Designing a nanobody against Lolium small ubiquitin-related modifier

This site on the small ubiquitin-related modifier (SUMO) from Lolium poses a mixed chemical problem. An exposed strand offers backbone hydrogen bonds and forms a hydrophobic groove with a helix, while charged side chains surround both.

Target sequence: MSGVTSGGGGGDGRMNVKVKGQDGEEVFFRVKGSTRLKKLMNAYCDHKSMRANSFVFLFDGHRINGEQTPGELEMEEGDTIAAMLPQTGG

Starting nanobody: QVQLVQSGGGLVQAGGSLRLSCAASVRLDDDVYMGWYRQAPGKQRELVADITGEGNANYADSGKGRFTISRDNAKNTVYLQMNRLKPEDTAVYYCHAYDEASGIIIAWGQGTQVTVSS

Computed backbone of the complex, before any changes:
């Protein structure tokens, strides 16, 4: 049983994870360690009124993708994912 | 934007009871769940209880058997009845609302201090 790798926190197996945009806004999510991050990424895009896949998401300095989970990335309660718009020529 | 306004809380003797209330500024859909977290000094914020749009309650072990969460959807309000309080229940209690479908916490309450003296 490996469910003990989380750092404690809530009693329902969910953890709070924040997504912080370049505008400084933090959007709080409540997800399980087994939740595929595409749910969070899609919900974030919808929240910002942007199309799916509009953002690059970073955790601990590394780009992450929607098939990964908080458990695989060893996320802990209150951790932050950075959301960044890709650079585009102007 | 949803605002959550908390009331209740304060100082109480060990063994006593408190009832916390959290009122939402607008009517919330059934798919918006509400719950309570608490944070003691030097500790992580932890879930205390939550309640689904259908009224199903879930409790963390620390308050199980002593705490009761309820929801009055007509008043957009959730209540946390805390009985047989112990000094270790001392914490700031935060109400929150989240959209279960998206997983987004759409609002936090301002926090209320509960202090249980022995």
């Amino acid at each position: 049983m490996s469910g003990v790798t989380s750092g404690g926190g809530g009693g329902d197996g969910r953890m709070n994870v924040k997504v912080k945009g370049q505008d400084g806004e933090e959007v709080f999510f409540r997800v399980k360690g087994s939740t595929r991050l595409k749910k969070l990424m899609n919900a974030y895009c919808d929240h910002k009124s942007m199309r799916a896949n509009s953002f690059v998401f970073l955790f601990d300095g590394h780009r992450i993708n929607g098939e990964q989970t908080p458990g695989e990335l060893e996320m802990e309660e209150g951790d932050t994912i950075a959301a960044m718009l890709p650079q585009t020529g102007g | 934007q949803v605002q959550l306004v908390q009331s209740g809380g304060g100082l109480v003797q060990a063994g006593g009871s408190l009832r916390l209330s959290c009122a939402a500024s607008v009517r919330l859909d059934d798919d918006v769940y509400m719950g309570w977290y608490r944070q003691a000094p030097g500790k992580q914020r932890e879930l205390v209880a939550d309640i689904t749009g259908e009224g199903n309650a879930n409790y963390a072990d620390s308050g199980k058997g002593r705490f009761t969460i309820s929801r009055d959807n007509a008043k957009n309000t959730v209540y946390l009845q805390m009985n047989r309080l112990k000094p270790e229940d001392t914490a700031v209690y935060y109400c929150h609302a989240y959209d279960e479908a998206s997983g987004i916490i759409i609002a936090w309450g301002q926090g209320t201090q509960v202090t249980v003296s022995s």

All structures and outcomes here are a model's predictions, plausible but untested by experiment. Numbering runs sequentially along each chain, without an antibody scheme.

Initially, the binder's CDR3 pairs with the target strand, and its D50, H96 and Y98 gather around target R30. Each variant is made from the best design so far, called the reference, and its edits are carried forward only if it improves on that design.

1. Y33W enlarges a CDR1 residue that has no lasting target contact. Given this edit, the variant is expected to surpass the reference in binding. The tryptophan lies against target R14, probably because its broader ring can reach the arginine. Y33W is kept.

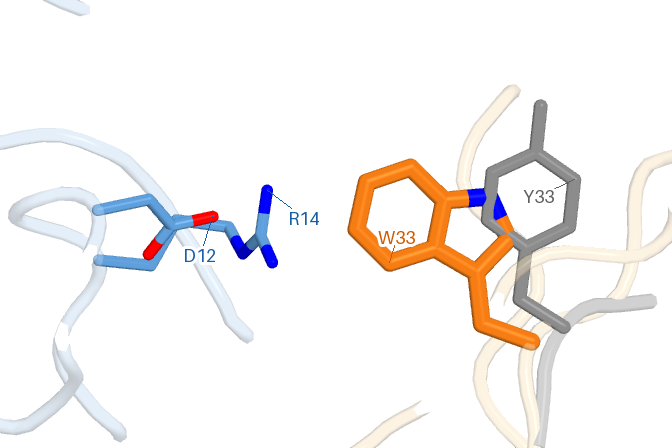
Y33W near target D12 and R14, with the old side chain gray, the new one orange and target residues blue. In every panel, a dashed line is a polar contact in that particular model; the discussion ignores those that don't recur across predictions.

2. Y98L replaces a CDR3 tyrosine that rests against target R30 and hydrogen-bonds to its backbone. The predicted verdict is an impaired binder. No reliable binding arrangement emerges, suggesting that in this background leucine cannot make up for the tyrosine's contacts.

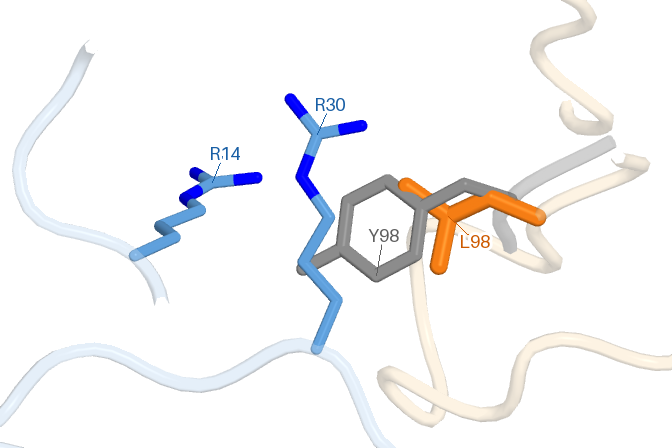
Y98L near target R14 and R30.

3. Next is G103W, at a CDR3 glycine whose backbone pairs with that of target R30. Predicted binding is greatly diminished. The model cannot place the nanobody confidently, perhaps because such a close backbone approach leaves little room for an indole.

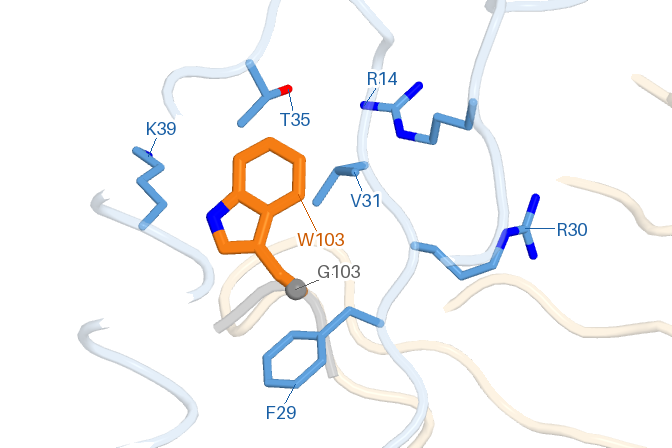
G103W among target R14, F29, R30, V31, T35 and K39.

4. D50E/E100L changes a CDR2 aspartate salt-bridged to target R30 and a CDR3 glutamate whose backbone bonds to target K39. The variant is expected to bind less well than the reference. E50 keeps the bridge but sits near the like charge of target D12, L100 only grazes K39, and binder H96 loses its hydrogen bond to R30. Either edit could be responsible.

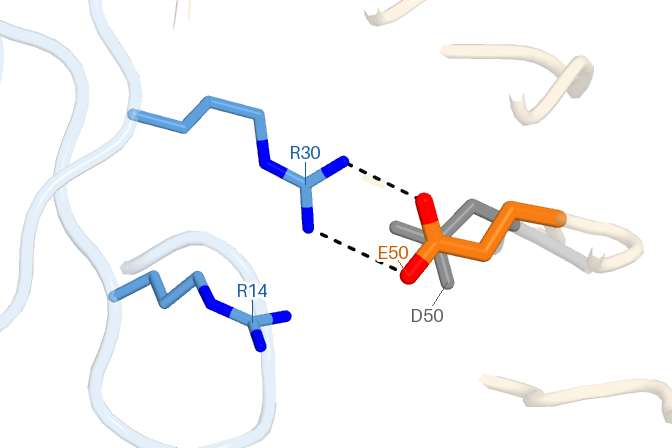
D50E near target R14 and R30.

5. S102W replaces a CDR3 serine in light contact with target F29, K39 and A43. The computed verdict is a severely impaired binder. No convincing complex forms, possibly because the rigid ring cannot fit beside the helix.

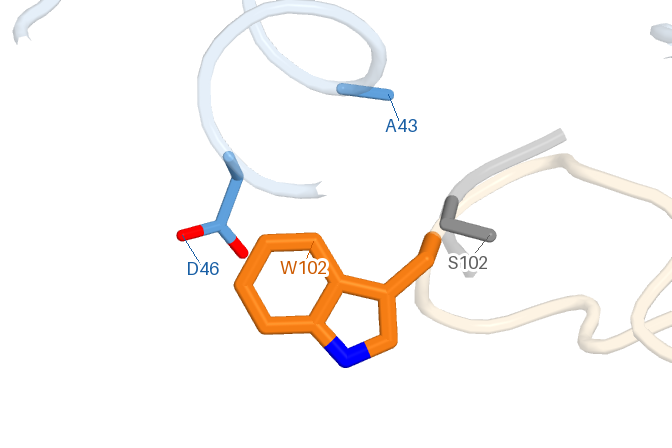
S102W laid onto the earlier design's pose, near target A43 and D46.

6. S102R changes that same lightly engaged serine. Predicted binding is greatly enhanced. Arginine brushes the same residues plus target D46, while binder A101 gains a backbone hydrogen bond to target K39 and binder H96 loses its bond to R30. A flexible cation near D46 plausibly helps, though such light contacts hardly explain so large a gain. S102R joins the reference.

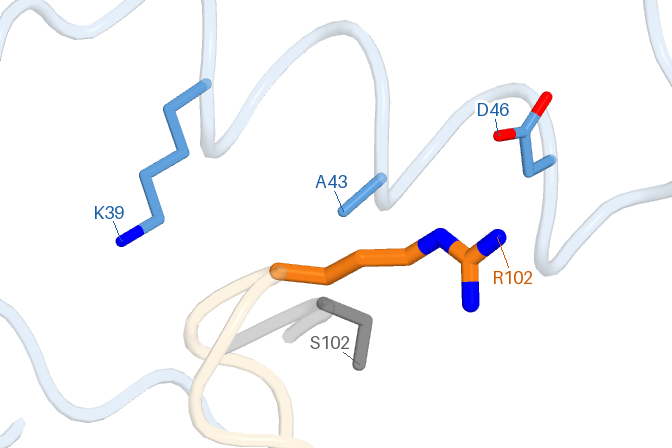
S102R near target K39, A43 and D46.

7. Y59N alters a CDR2 tyrosine that just reaches target G11. The variant is expected to equal the reference in binding. Asparagine makes no persistent contact, so the original touch probably contributes little. Y59 stays.

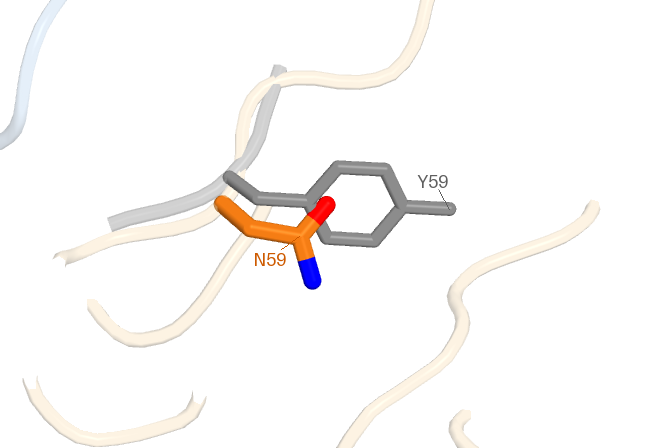
Y59N, with no target residue close enough to draw.

8. R102Y/I104Y replaces the arginine beside the helix and a CDR3 isoleucine nestled among target V27, F29, A43 and H47. The predicted verdict is a much poorer binder. The model finds no dependable placement. The rings may crowd the groove, but their effects cannot be separated from the loss of charge.

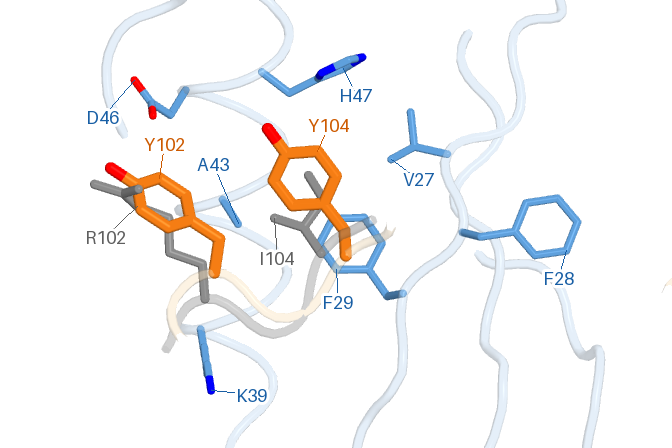
R102Y/I104Y near target V27, F29, A43, D46 and H47.

9. Here A101E is examined, at a CDR3 residue whose backbone bonds to target K39. Modelled binding is essentially unaffected. The bond survives, presumably because it needs no particular side chain. A101 stays.

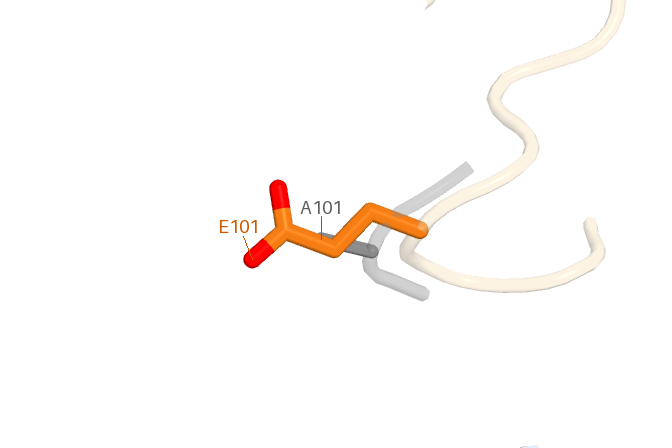
A101E, with no target residue near enough to show.

10. H96L replaces a histidine at the base of CDR3 that now only skims target R30. Binding is expected to fall far short of the reference. Leucine also skims R30, but the nanobody shifts. Binder Y37 gains a hydrogen bond to R30 and I105 meets target F29, while binder L47 leaves R30 and I104 leaves target A43. Histidine may therefore help set the orientation.

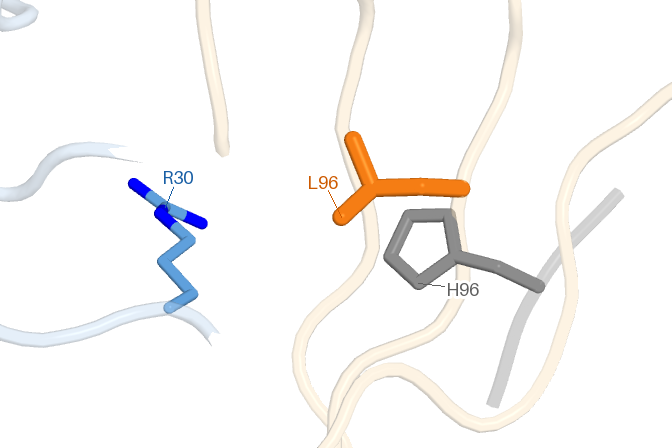
H96L beside target R30.

11. Y98F/A101D removes the hydroxyl from a tyrosine that hydrogen-bonds to target R14 and the R30 backbone, and changes the alanine bonded to K39. The computed verdict is an equivalent binder, so neither edit is kept. F98 still rests against R30, D101 retains the backbone bond, and binder E100 gains packing against R14. The hydroxyl seems dispensable here, unless the other changes compensate.

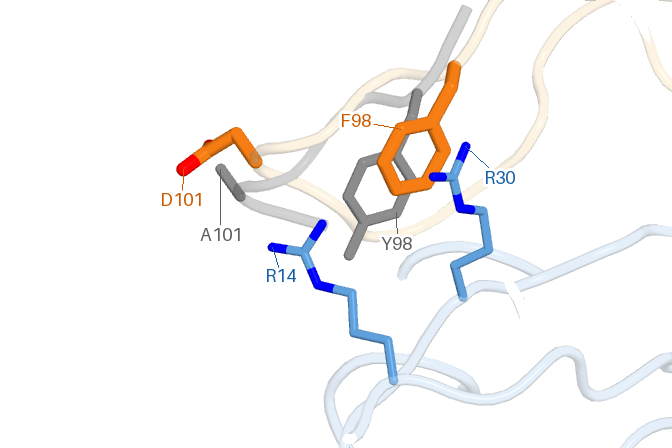
Y98F/A101D with target R14 and R30.

12. N58F/I104V changes a CDR2 asparagine lying against target D12 and shortens the isoleucine in the groove. Predicted binding is sharply diminished. F58 has no stable contact, and V104 retains only target F29. Binder H96 regains its bond to R30, while Y98 loses its bond to that residue's backbone. An underfilled groove is a likely cause, although N58F may contribute.

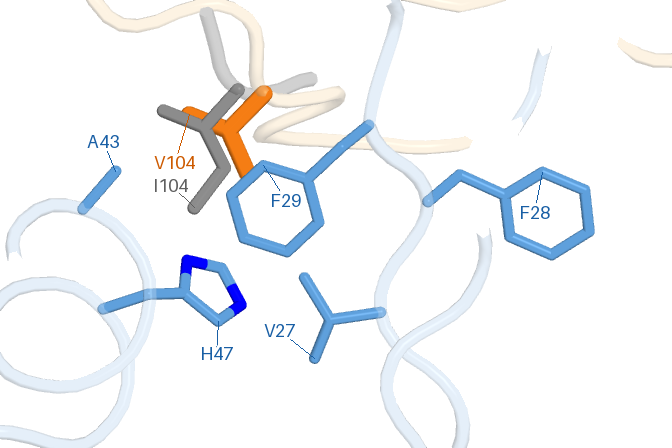
I104V among target V27, F28, F29, A43 and H47.

13. I104L alone reshapes the side chain that contacts target V27, F29, A43 and H47. The variant is expected to trail the reference in binding. Leucine keeps only F29 and H47. Since the two residues are isomers, the groove appears to select for shape as well as hydrophobicity.

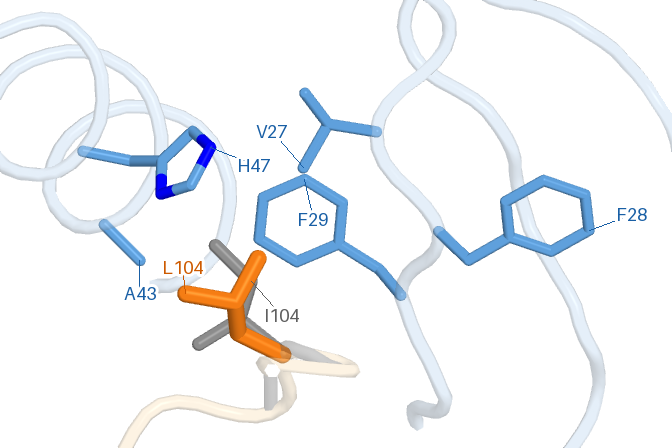
I104L among target V27, F28, F29, A43 and H47.

14. E100V/R102V replaces the glutamate, now salt-bridged to target R14, and the arginine near target D46. The predicted verdict is a greatly impaired binder. No trustworthy complex emerges. Losing complementary charges could explain this, as could strain from β-branched residues in the loop.

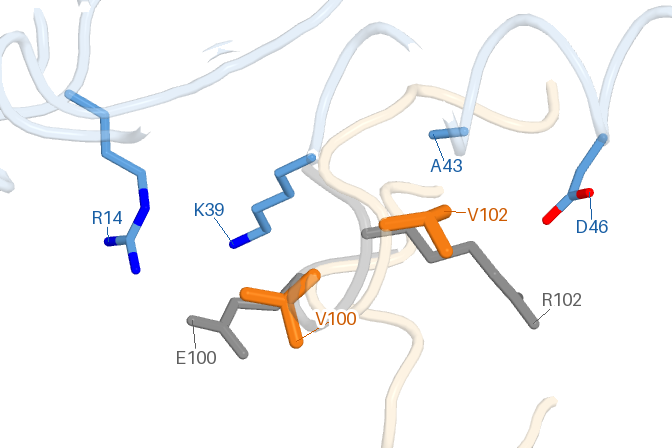
E100V/R102V laid onto the earlier design's pose, near target R14, K39, A43 and D46.

15. Next, E100D/G103R shortens that glutamate and replaces the glycine paired with target R30. Modelled binding is diminished. The R14 salt bridge and backbone pairing both persist, but R103 presses against target K39. Repulsion between these cations is a plausible cost, though E100D is not tested alone.

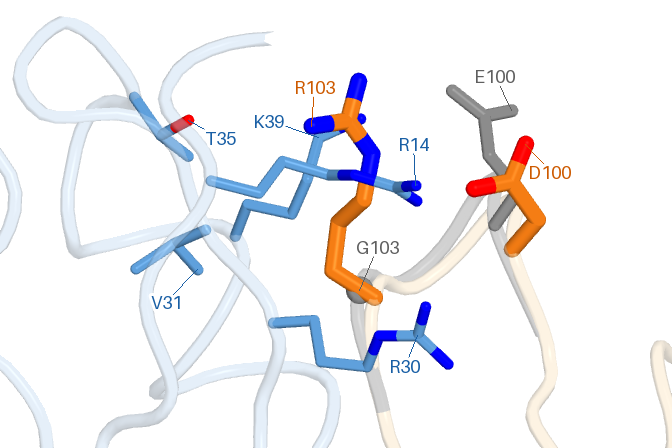
E100D/G103R near target R14, R30, V31, T35 and K39.

16. D50Y/I105M replaces the aspartate bridging to target R30 and a CDR3 isoleucine that meets target F28 through both backbone and side chain. Binding is expected to fall well below that of the reference. M105 preserves the F28 contacts and reaches R30, but Y50 only grazes R30. Binder L47 also leaves R30, and Y98 loses its bond to target R14. The missing salt bridge is the likeliest cause, though it is not isolated.

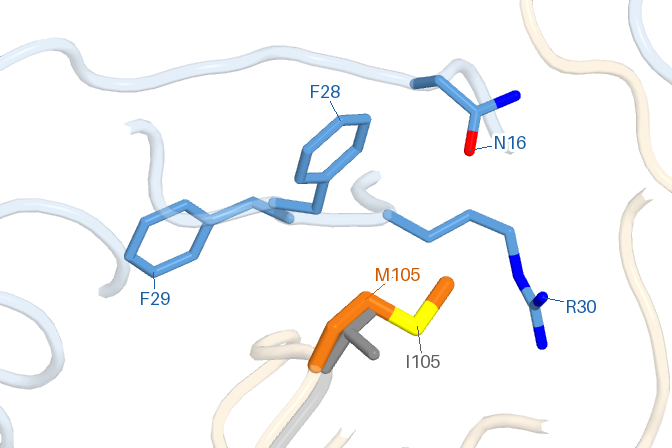
I105M near target N16, F28, F29 and R30.

17. W33F/I105T shrinks the tryptophan, now lightly touching target D12, R14 and R30, and makes the isoleucine on F28 smaller and more polar. The computed verdict is a far weaker binder. Its placement becomes uncertain. Threonine may cover F28 poorly, and the smaller CDR1 ring could add to the loss.

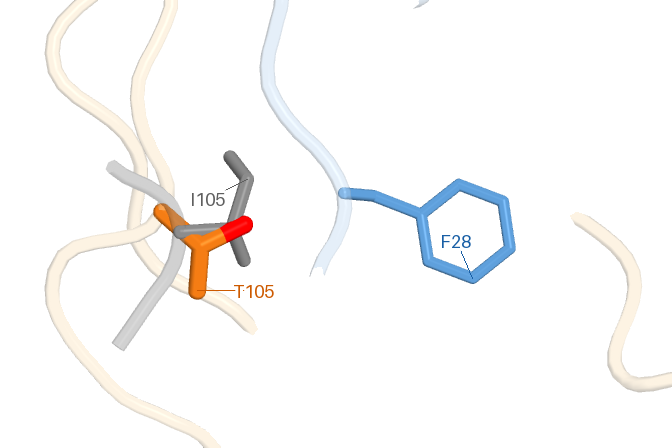
I105T beside target F28.

18. N58K/Y98L changes the asparagine against target D12 and the tyrosine engaging R14 and R30. Predicted binding is enhanced, and both edits are kept. K58 merely brushes target G10, L98 lies against R30, and binder Y37 and H96 both gain hydrogen bonds to R30. Leucine may let these neighbors settle around the arginine, while lysine may suit the loop bearing D12. Because Y98L alone fares worse in variant 2, its effect seems to depend on N58K, the intervening S102R, or both.

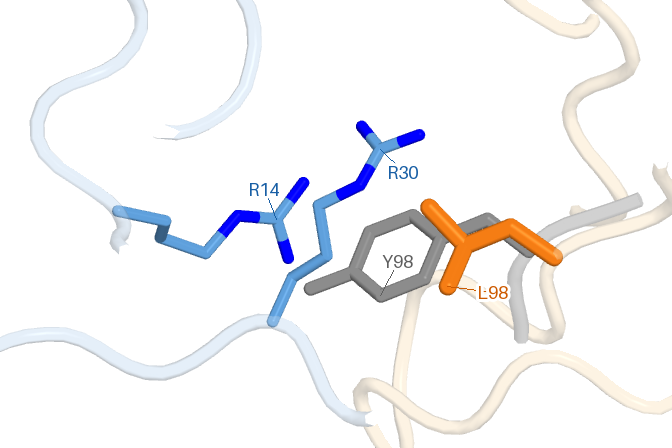
Y98L with target R14 and R30.

The best design overall is Y33W/N58K/Y98L/S102R, with a confidently modelled interface and far better predicted binding than the start.

Final sequence: QVQLVQSGGGLVQAGGSLRLSCAASVRLDDDVWMGWYRQAPGKQRELVADITGEGNAKYADSGKGRFTISRDNAKNTVYLQMNRLKPEDTAVYYCHALDEARGIIIAWGQGTQVTVSS

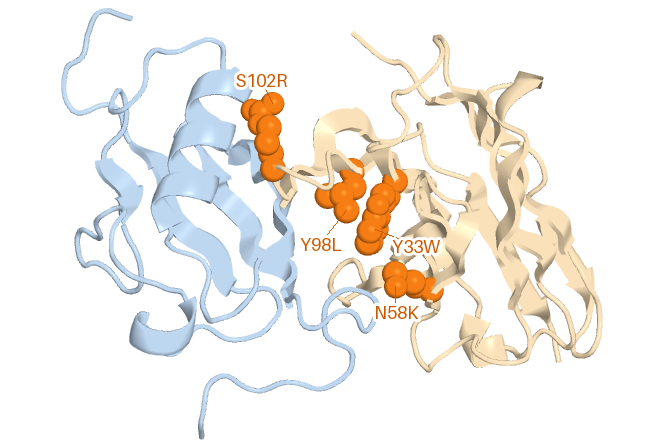
The final complex, with the target pale blue, the binder pale orange and side chains that differ from the start as orange spheres.

The predictions favor a binder that pairs with the target strand through the backbones of G103 and I105 and fills the adjoining groove with I104. Isoleucine fits that groove best among the residues tried. Binder I105, helped by framework R45 and W108, covers target F28.

They also favor surrounding target R30 with an aspartate at binder position 50, hydrogen-bonding partners at 37 and 96, and packing side chains at 47 and 98, where the best choice depends on context. Complementary charges complete the final interface, with binder E100 bridging to target R14 and binder R102 to target D46. Tryptophan is preferred over tyrosine at 33, while positions 59 and 101 tolerate the changes tried.

The models argue against bulk at binder position 103, aromatic rings at 102, reshaping I104, and exchanging the polar residues at 50 and 96 for more hydrophobic ones.